A tyrosine on a loop, flanked by glycines, marks one edge of this site on the crossover junction endodeoxyribonuclease RuvC from an unclassified Spirochaetota. Beside it lies a largely nonpolar patch formed by helices, and farther along are both ends of the target chain. The binder was a 91-residue minibinder. All structures and binding outcomes here came from computation, and none was measured.

Target sequence: MASNQKILGIDPGYDIVGWSILNDNFKVENYGVIKTSPGEEFDERLLSIHRGLNNIIEEFKPNCAAVEKVFFQKNVKTAIPVAKAVGVILLTLKLKGIVYTEYSPTEIKHSVTGYGRATKDQIYFMMKKLLKLDSIEGPDDAADALAIAICHQISGKNLSLK

Starting binder: SDSELDEDGKTRAERRRERREKRKELRENKKSVREVIRSKKEKRRELRELKKSTGDSATKEELKKKIRQLSIIIKVMKELLKELKAELKAL

Folding the sequences together gives this model.
């Protein structure tokens, strides 16, 4: 029996996490961001990420996820909070039983445009055409999450074919 | 002269070098996109043949979905290729 794919795309972060819900044939269901408050303690901000992601999963019920790999930054102090936030994101996916795949930025660009050095404009051109959108609303993090979901749908890793 | 600055603060020599570099980049990008289009078309042909030979209705539906997905990707990538060709021609 054929199954409908519903991909949760995730652009990880500590201050802001991009997310997207993509159905078969590049149909966008919704997209947005989870923002954490700079005035809250570190662990409370991680809890906000967990709760926000959990709510998205409960509302949209994706059956798989695509997550961008985080590159190490020059400043260890800024890299560590992001790495811990990634840990929370992956744990939340595991707790909800959602199988995920991680993609590098180069893999995402290549899947969407055919080459890894694509400019932002070229990625947006492809995204708008694939998604049949005149514009992509909201912060760049949400658009990035859409690109990550598109990457996963193009890769074909969810098909059970011999 | 090659050393005179234009409105943007660039010499004639700098403009020529930038155009050559951009042209090389666009040609490389076009090649990559053409390779992906060819690969996707080949995969689509393979899936169409498999769909003809399979008897299982669930498998047929999964193949149909992937074939449609590949068709969408191919169409949009052909549009990107046209944009890259136009950009190269305008240099």
């Amino acid at each position: 029996m054929a199954s409908n794919q519903k991909i949760l795309g995730i652009d990880p972060g500590y201050d802001i996490v991009g997310w997207s819900i993509l159905n078969d044939n590049f149909k966008v269901e919704n997209y947005g961001v989870i923002k954490t408050s700079p005035g809250e303690e570190f662990d409370e901000r991680l809890l906000s990420i967990h709760r926000g992601l959990n709510n998205i999963i409960e509302e949209f019920k994706p059956n798989c996820a695509a997550v961008e790999k985080v590159f190490f930054q020059k400043n260890v102090k800024t890299a560590i909070p992001v790495a811990k936030a990634v840990g929370v994101i992956l744990l939340t996916l595991k707790l909800k039983g959602i199988v995920y795949t991680e993609y590098s930025p180069t893999e995402i660009k290549h899947s969407v445009t055919g080459y890894g050095r694509a400019t932002k404009d070229q990625i947006y051109f492809m995204m708008k055409k694939l998604l049949k959108l005149d514009s992509i609303e909201g912060p760049d993090d949400a658009a990035d999450a859409l690109a990550i979901a598109i990457c996963h749908q193009i890769s074909g890793k969810n098909l059970s074919l011999k | 002269s090659d050393s005179e600055l234009d409105e943007d603060g660039k010499t004639r020599a700098e403009r020529r070098r930038e155009r050559r570099e951009k042209r090389k980049e666009l040609r490389e990008n076009k090649k990559s996109v053409r390779e992906v289009i060819r690969s996707k078309k080949e995969k689509r042909r393979e899936l169409r043949e498999l769909k003809k030979s399979t008897g299982d209705s669930a498998t047929k539906e999964e193949l149909k979905k992937k074939i449609r997905q590949l068709s969408i990707i191919i169409k949009v990538m052909k549009e990107l290729l046209k944009e890259l060709k136009a950009e190269l021609k305008a240099l």

In the starting model, helix 1 of the binder met that tyrosine, Y115, through N29 and V33. Helix 2 made the remaining contacts: its I72, I73, V76, M77 and L80 lay along a target surface that included F26, T113, F125, M126, L130 and I154, and its K65 and E79 formed salt bridges with target D24 and K129. Each variant carried one substitution in the binder and was compared with the parent, meaning the best design up to that point.

Binding after L80F was predicted to be stronger. The leucine, on helix 2, had rested against target T113, F125 and M126. Phenylalanine kept these partners and also reached Y115 and Q122, although binder E79 lost touch with F125. The broader ring probably filled more of this surface without bringing in a polar group. L80F became the parent.

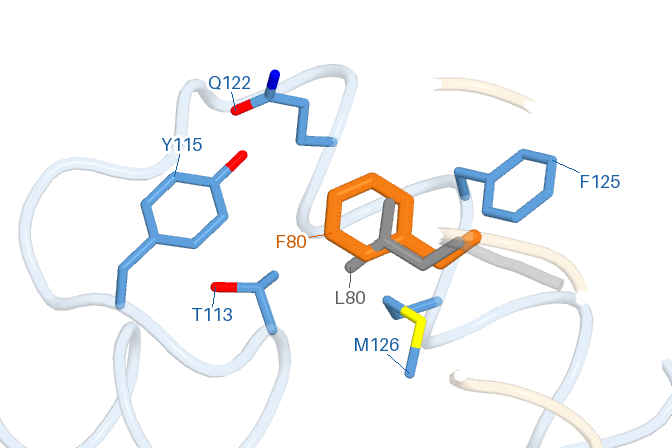
L80F with target T113, Y115, Q122, F125 and M126, showing the old side chain in gray, the new one in orange and the target residues in blue. Here and below, any dashes link polar atoms that lie close in one sampled model; some don't hold up in repeat predictions, and the text doesn't count them.

With V76I, the predicted affinity of the binder for the target fell sharply. Both side chains sat on helix 2 against target M126, K129 and L130, so the contacts alone did not explain the loss. One possibility is that valine already filled the space, leaving no room for even one more carbon.

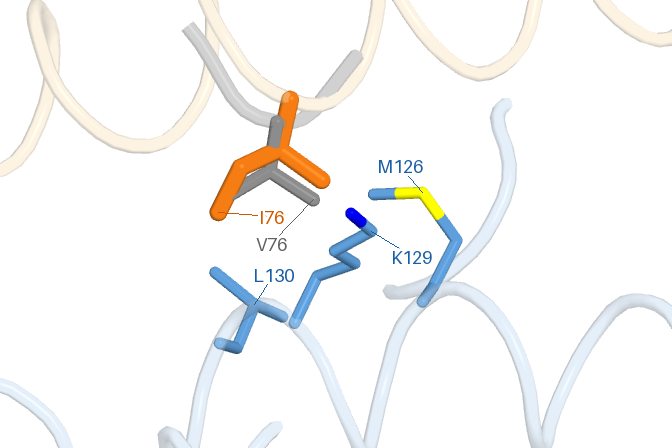
V76I beside target M126, K129 and L130.

The N29W variant was modelled as binding far more weakly than the parent. On helix 1, asparagine had leaned on target Y115. Tryptophan did too, while also touching Q122 and hydrogen bonding to the backbone of T113. Around it, binder E25, E28 and S32 gained contacts with the Y115 loop, but V33 and V36 lost theirs, and binder R68 left target N25. The bulky ring may have shifted the binder at a cost that the new contacts could not repay.

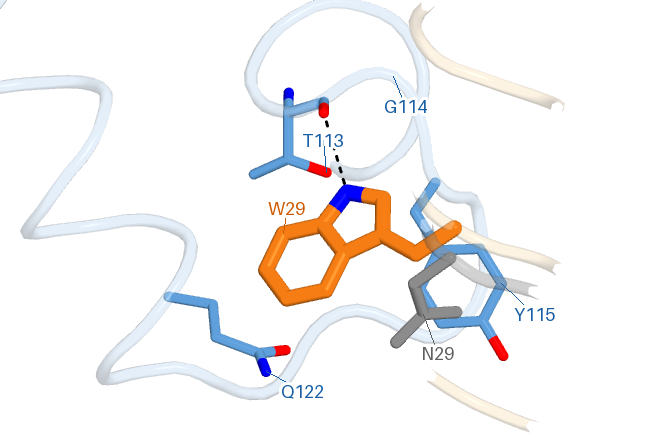
N29W with target T113, G114, Y115 and Q122.

V76H, set against the parent, was much weaker in predicted binding. Histidine met the same target residues as valine, M126, K129 and L130, but binder V33, K65 and R68 lost contacts with target Y115, N4 and N25, respectively. Since both a larger aliphatic group and a polar ring had fared badly here, a tight limit on size was the simplest inference.

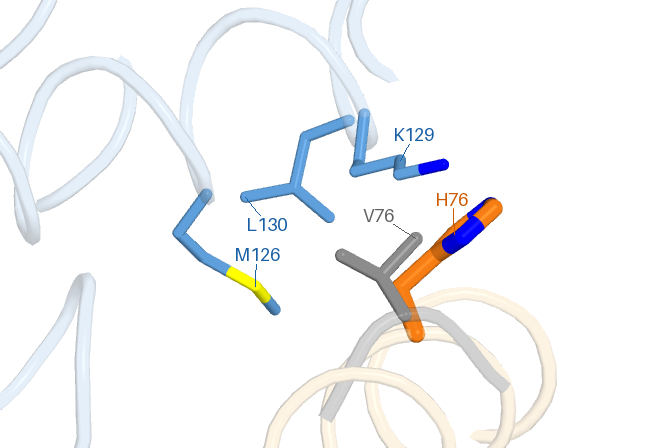
V76H next to target M126, K129 and L130.

Binding after L84I was computed to be weaker. This helix 2 leucine had only grazed target Y115 and Q122, and isoleucine made no lasting contact with the target. Losing that light touch may have mattered, as may the lower helix propensity of a side chain branched at its beta carbon.

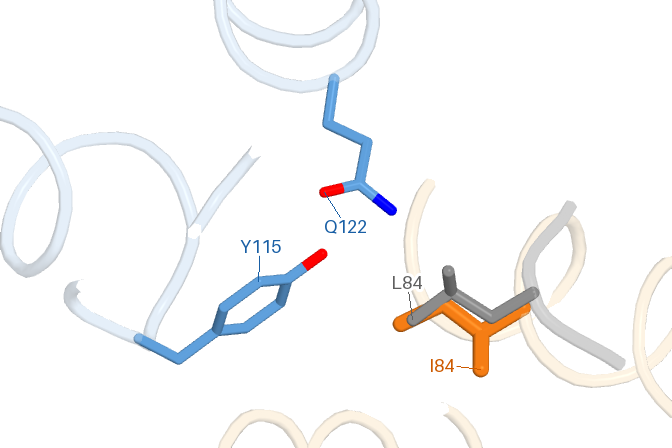
L84I near target Y115 and Q122.

With S32Y, the expected affinity dropped steeply. Serine, on helix 1, had just brushed target G114 and Y115. Tyrosine lay against Y115, while the distant hydrogen bond from binder K65 to target N4 disappeared. Pairing aromatic rings can be favorable, but this one may have been too large to let the helix settle close to the loop.

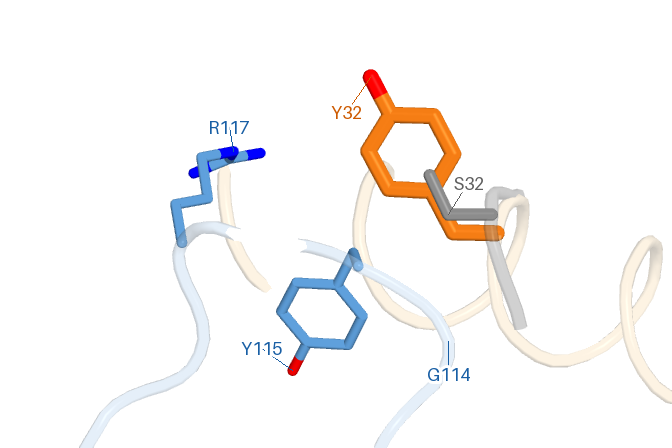
S32Y with target G114, Y115 and R117.

For the K65R variant, predicted binding was on par with that of the parent. Arginine preserved this helix 2 lysine's salt bridge to target D24 and its hydrogen bond to the S3 backbone. The bond to target N4 was lost, and binder E62 picked up target L159. Either positive side chain appeared to serve, and the parent kept its lysine.

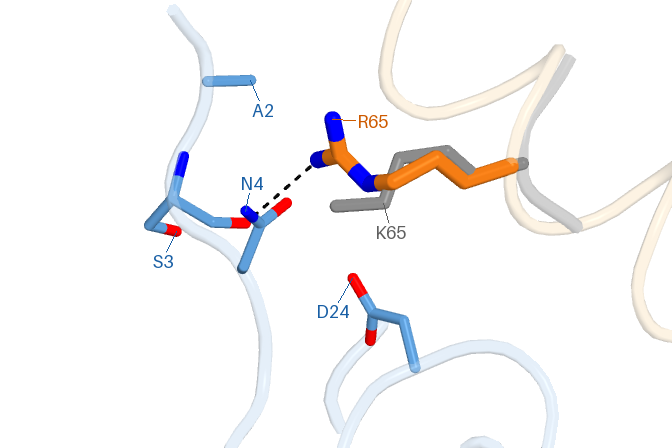
K65R among target A2, S3, N4 and D24.

F80V came out weaker than the parent in the prediction. The binder adopted a different pose, in which valine touched target K129 and L130 instead of the phenylalanine's partners T113, Y115, Q122, F125 and M126. This suggested that a large side chain at position 80 helped to hold the binder in register.

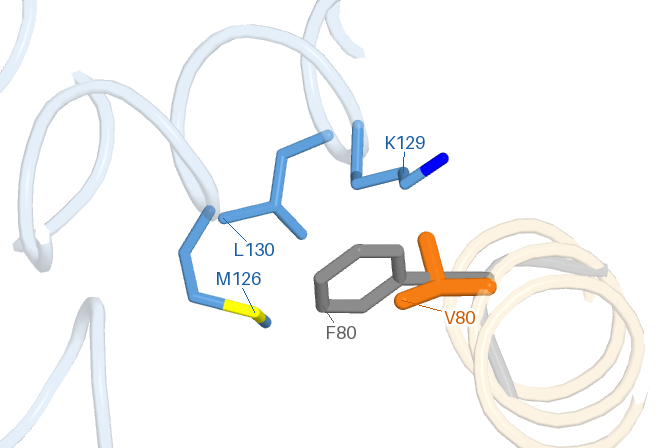
F80V with target M126, K129 and L130, the old binder laid onto the new pose.

Binding after N29V was predicted to be stronger. Valine retained the asparagine's contact with target Y115 and added Q122. Binder E28 now lay against Y115 and hydrogen bonded to it, and binder S32 bonded to the backbone of target G114. In exchange, binder V33 and F80 let go of Y115, and I73 of target F26. Tryptophan had also reached Q122, so that contact was not sufficient; more likely, a compact nonpolar group suited the tyrosine ring without crowding it. This variant, carrying both L80F and N29V, became the parent.

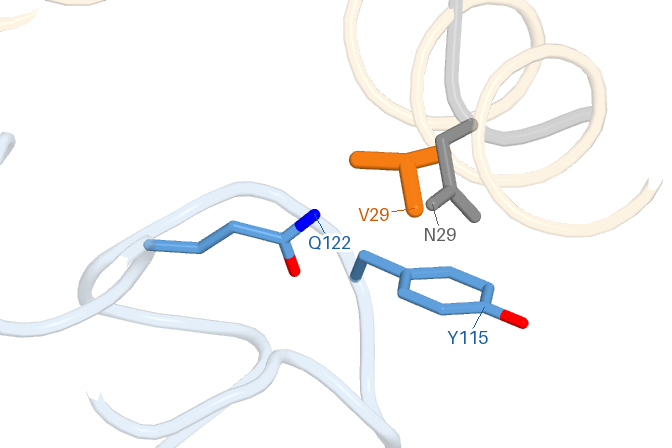
N29V beside target Y115 and Q122.

With E79H, the modelled affinity stayed about where it was. The helix 2 glutamate's salt bridge to target K129 gave way to histidine packing against F125 and K129. The packing may have compensated, or the charge pair may have been worth little, as is common for those exposed to water. Glutamate was retained.

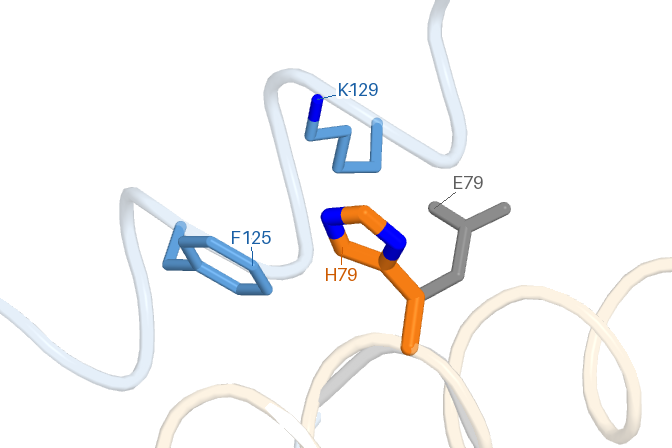
E79H with target F125 and K129.

The I73F variant was expected to bind about as well as the parent. Isoleucine, on helix 2, had contacted target L130 and I154, and phenylalanine extended this to F26, V112 and M126. Binder Q69 gained contact with target N25, including a backbone hydrogen bond, while binder V33 left target G114. There was evidently room for a ring, but the wider contact brought no clear benefit, and isoleucine stayed.

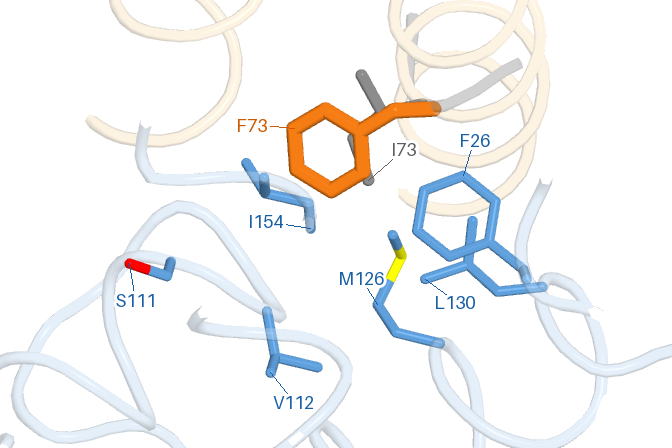
I73F surrounded by target F26, S111, V112, M126, L130 and I154.

K66R and the parent were roughly equivalent in predicted binding. Lysine, on helix 2, had hydrogen bonded to the backbone of target I154. Arginine bonded to the backbones of both Q153 and I154 and touched L159, while binder I73 traded target L130 for F26. Either residue could presumably satisfy the carbonyls at the end of this target helix. The substitution was not carried forward.

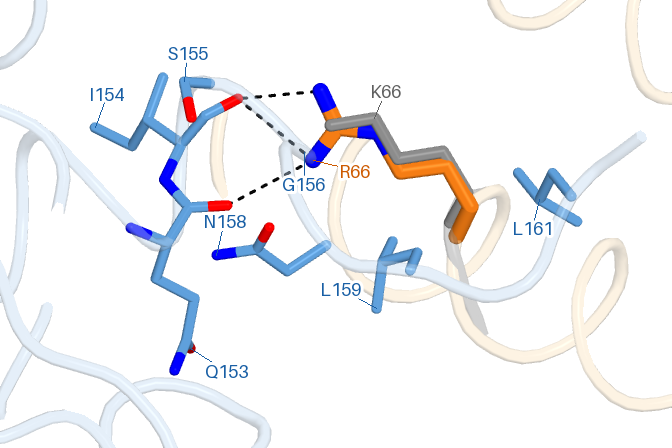
K66R near target Q153, I154 and L159.

Binding after F80Y was predicted to be far weaker. Tyrosine kept target Q122, F125 and M126 but lost T113. On helix 1, binder V29 parted from Y115 and Q122 and E28 lost its hydrogen bond to Y115, while E25 and S32 made new contacts. The only chemical difference was a hydroxyl, which may have been hard to fit or costly to bury where both binder helices met the target.

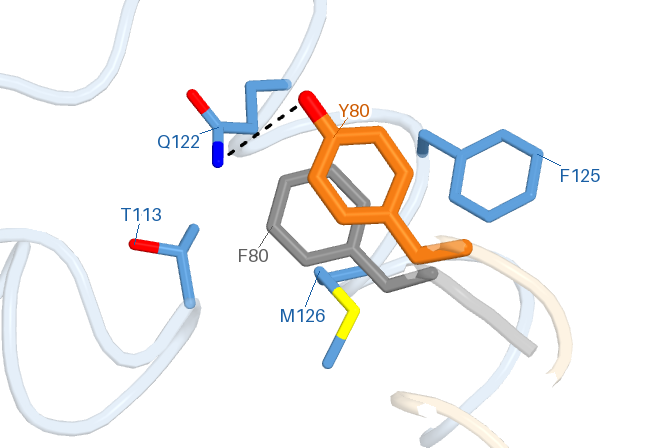
F80Y with target T113, Q122, F125 and M126.

With L63F, the computed affinity was essentially unchanged. Like leucine, the ring at this helix 2 position touched only target L161. That residue ends the target sequence and may be too mobile to reward a larger partner. The parent stood.

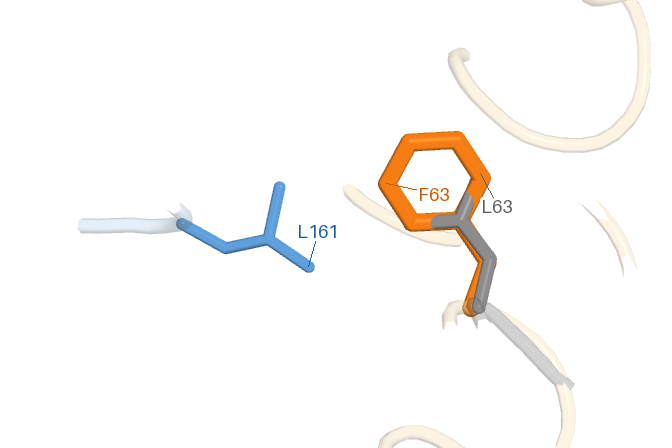
L63F against target L161.

For the L63M variant, modelled binding again matched that of the parent. Methionine took over the leucine's contact with target L161, and binder Q69 gained contact with target F26 and a hydrogen bond to the Q153 backbone. Position 63 seemed indifferent to the shape of these nonpolar side chains, and leucine remained.

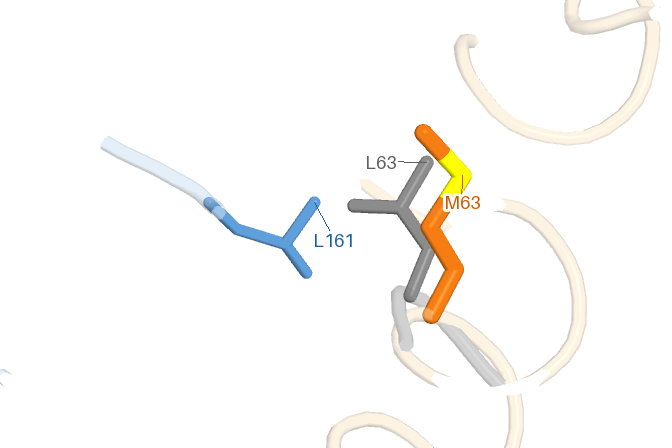
L63M against target L161.

The best design overall combined L80F and N29V. It was predicted to bind far better than the starting design, and its interface was modelled with confidence.

Final binder: SDSELDEDGKTRAERRRERREKRKELREVKKSVREVIRSKKEKRRELRELKKSTGDSATKEELKKKIRQLSIIIKVMKEFLKELKAELKAL

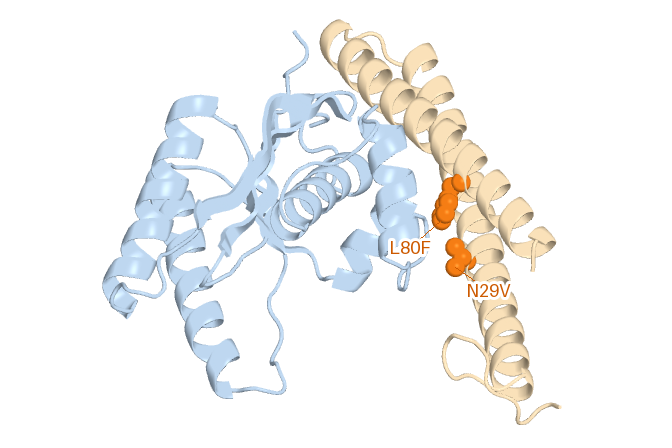
The whole final complex, with the target in pale blue, the binder in pale orange and the side chains that differ from the start as orange spheres.

Taken together, the predictions favored a large, wholly nonpolar side chain at binder position 80, with phenylalanine against target T113, Q122, F125 and M126. They favored valine at 76, facing target M126, K129 and L130, and leucine over isoleucine at 84. At the target's Y115 loop they favored compact residues, valine at binder position 29 and serine at 32, with binder E28 reaching Y115 and R117.

Elsewhere the predictions allowed more choice: lysine or arginine at binder positions 65 and 66, isoleucine or phenylalanine at 73, glutamate or histidine at 79, and leucine, phenylalanine or methionine at 63. They argued against bulky rings at 29 or 32, enlarging the valine at 76, and either shrinking the phenylalanine at 80 or giving it a hydroxyl. Additional contacts alone were a poor guide to predicted affinity, which appeared to depend more on how well each side chain fitted its space.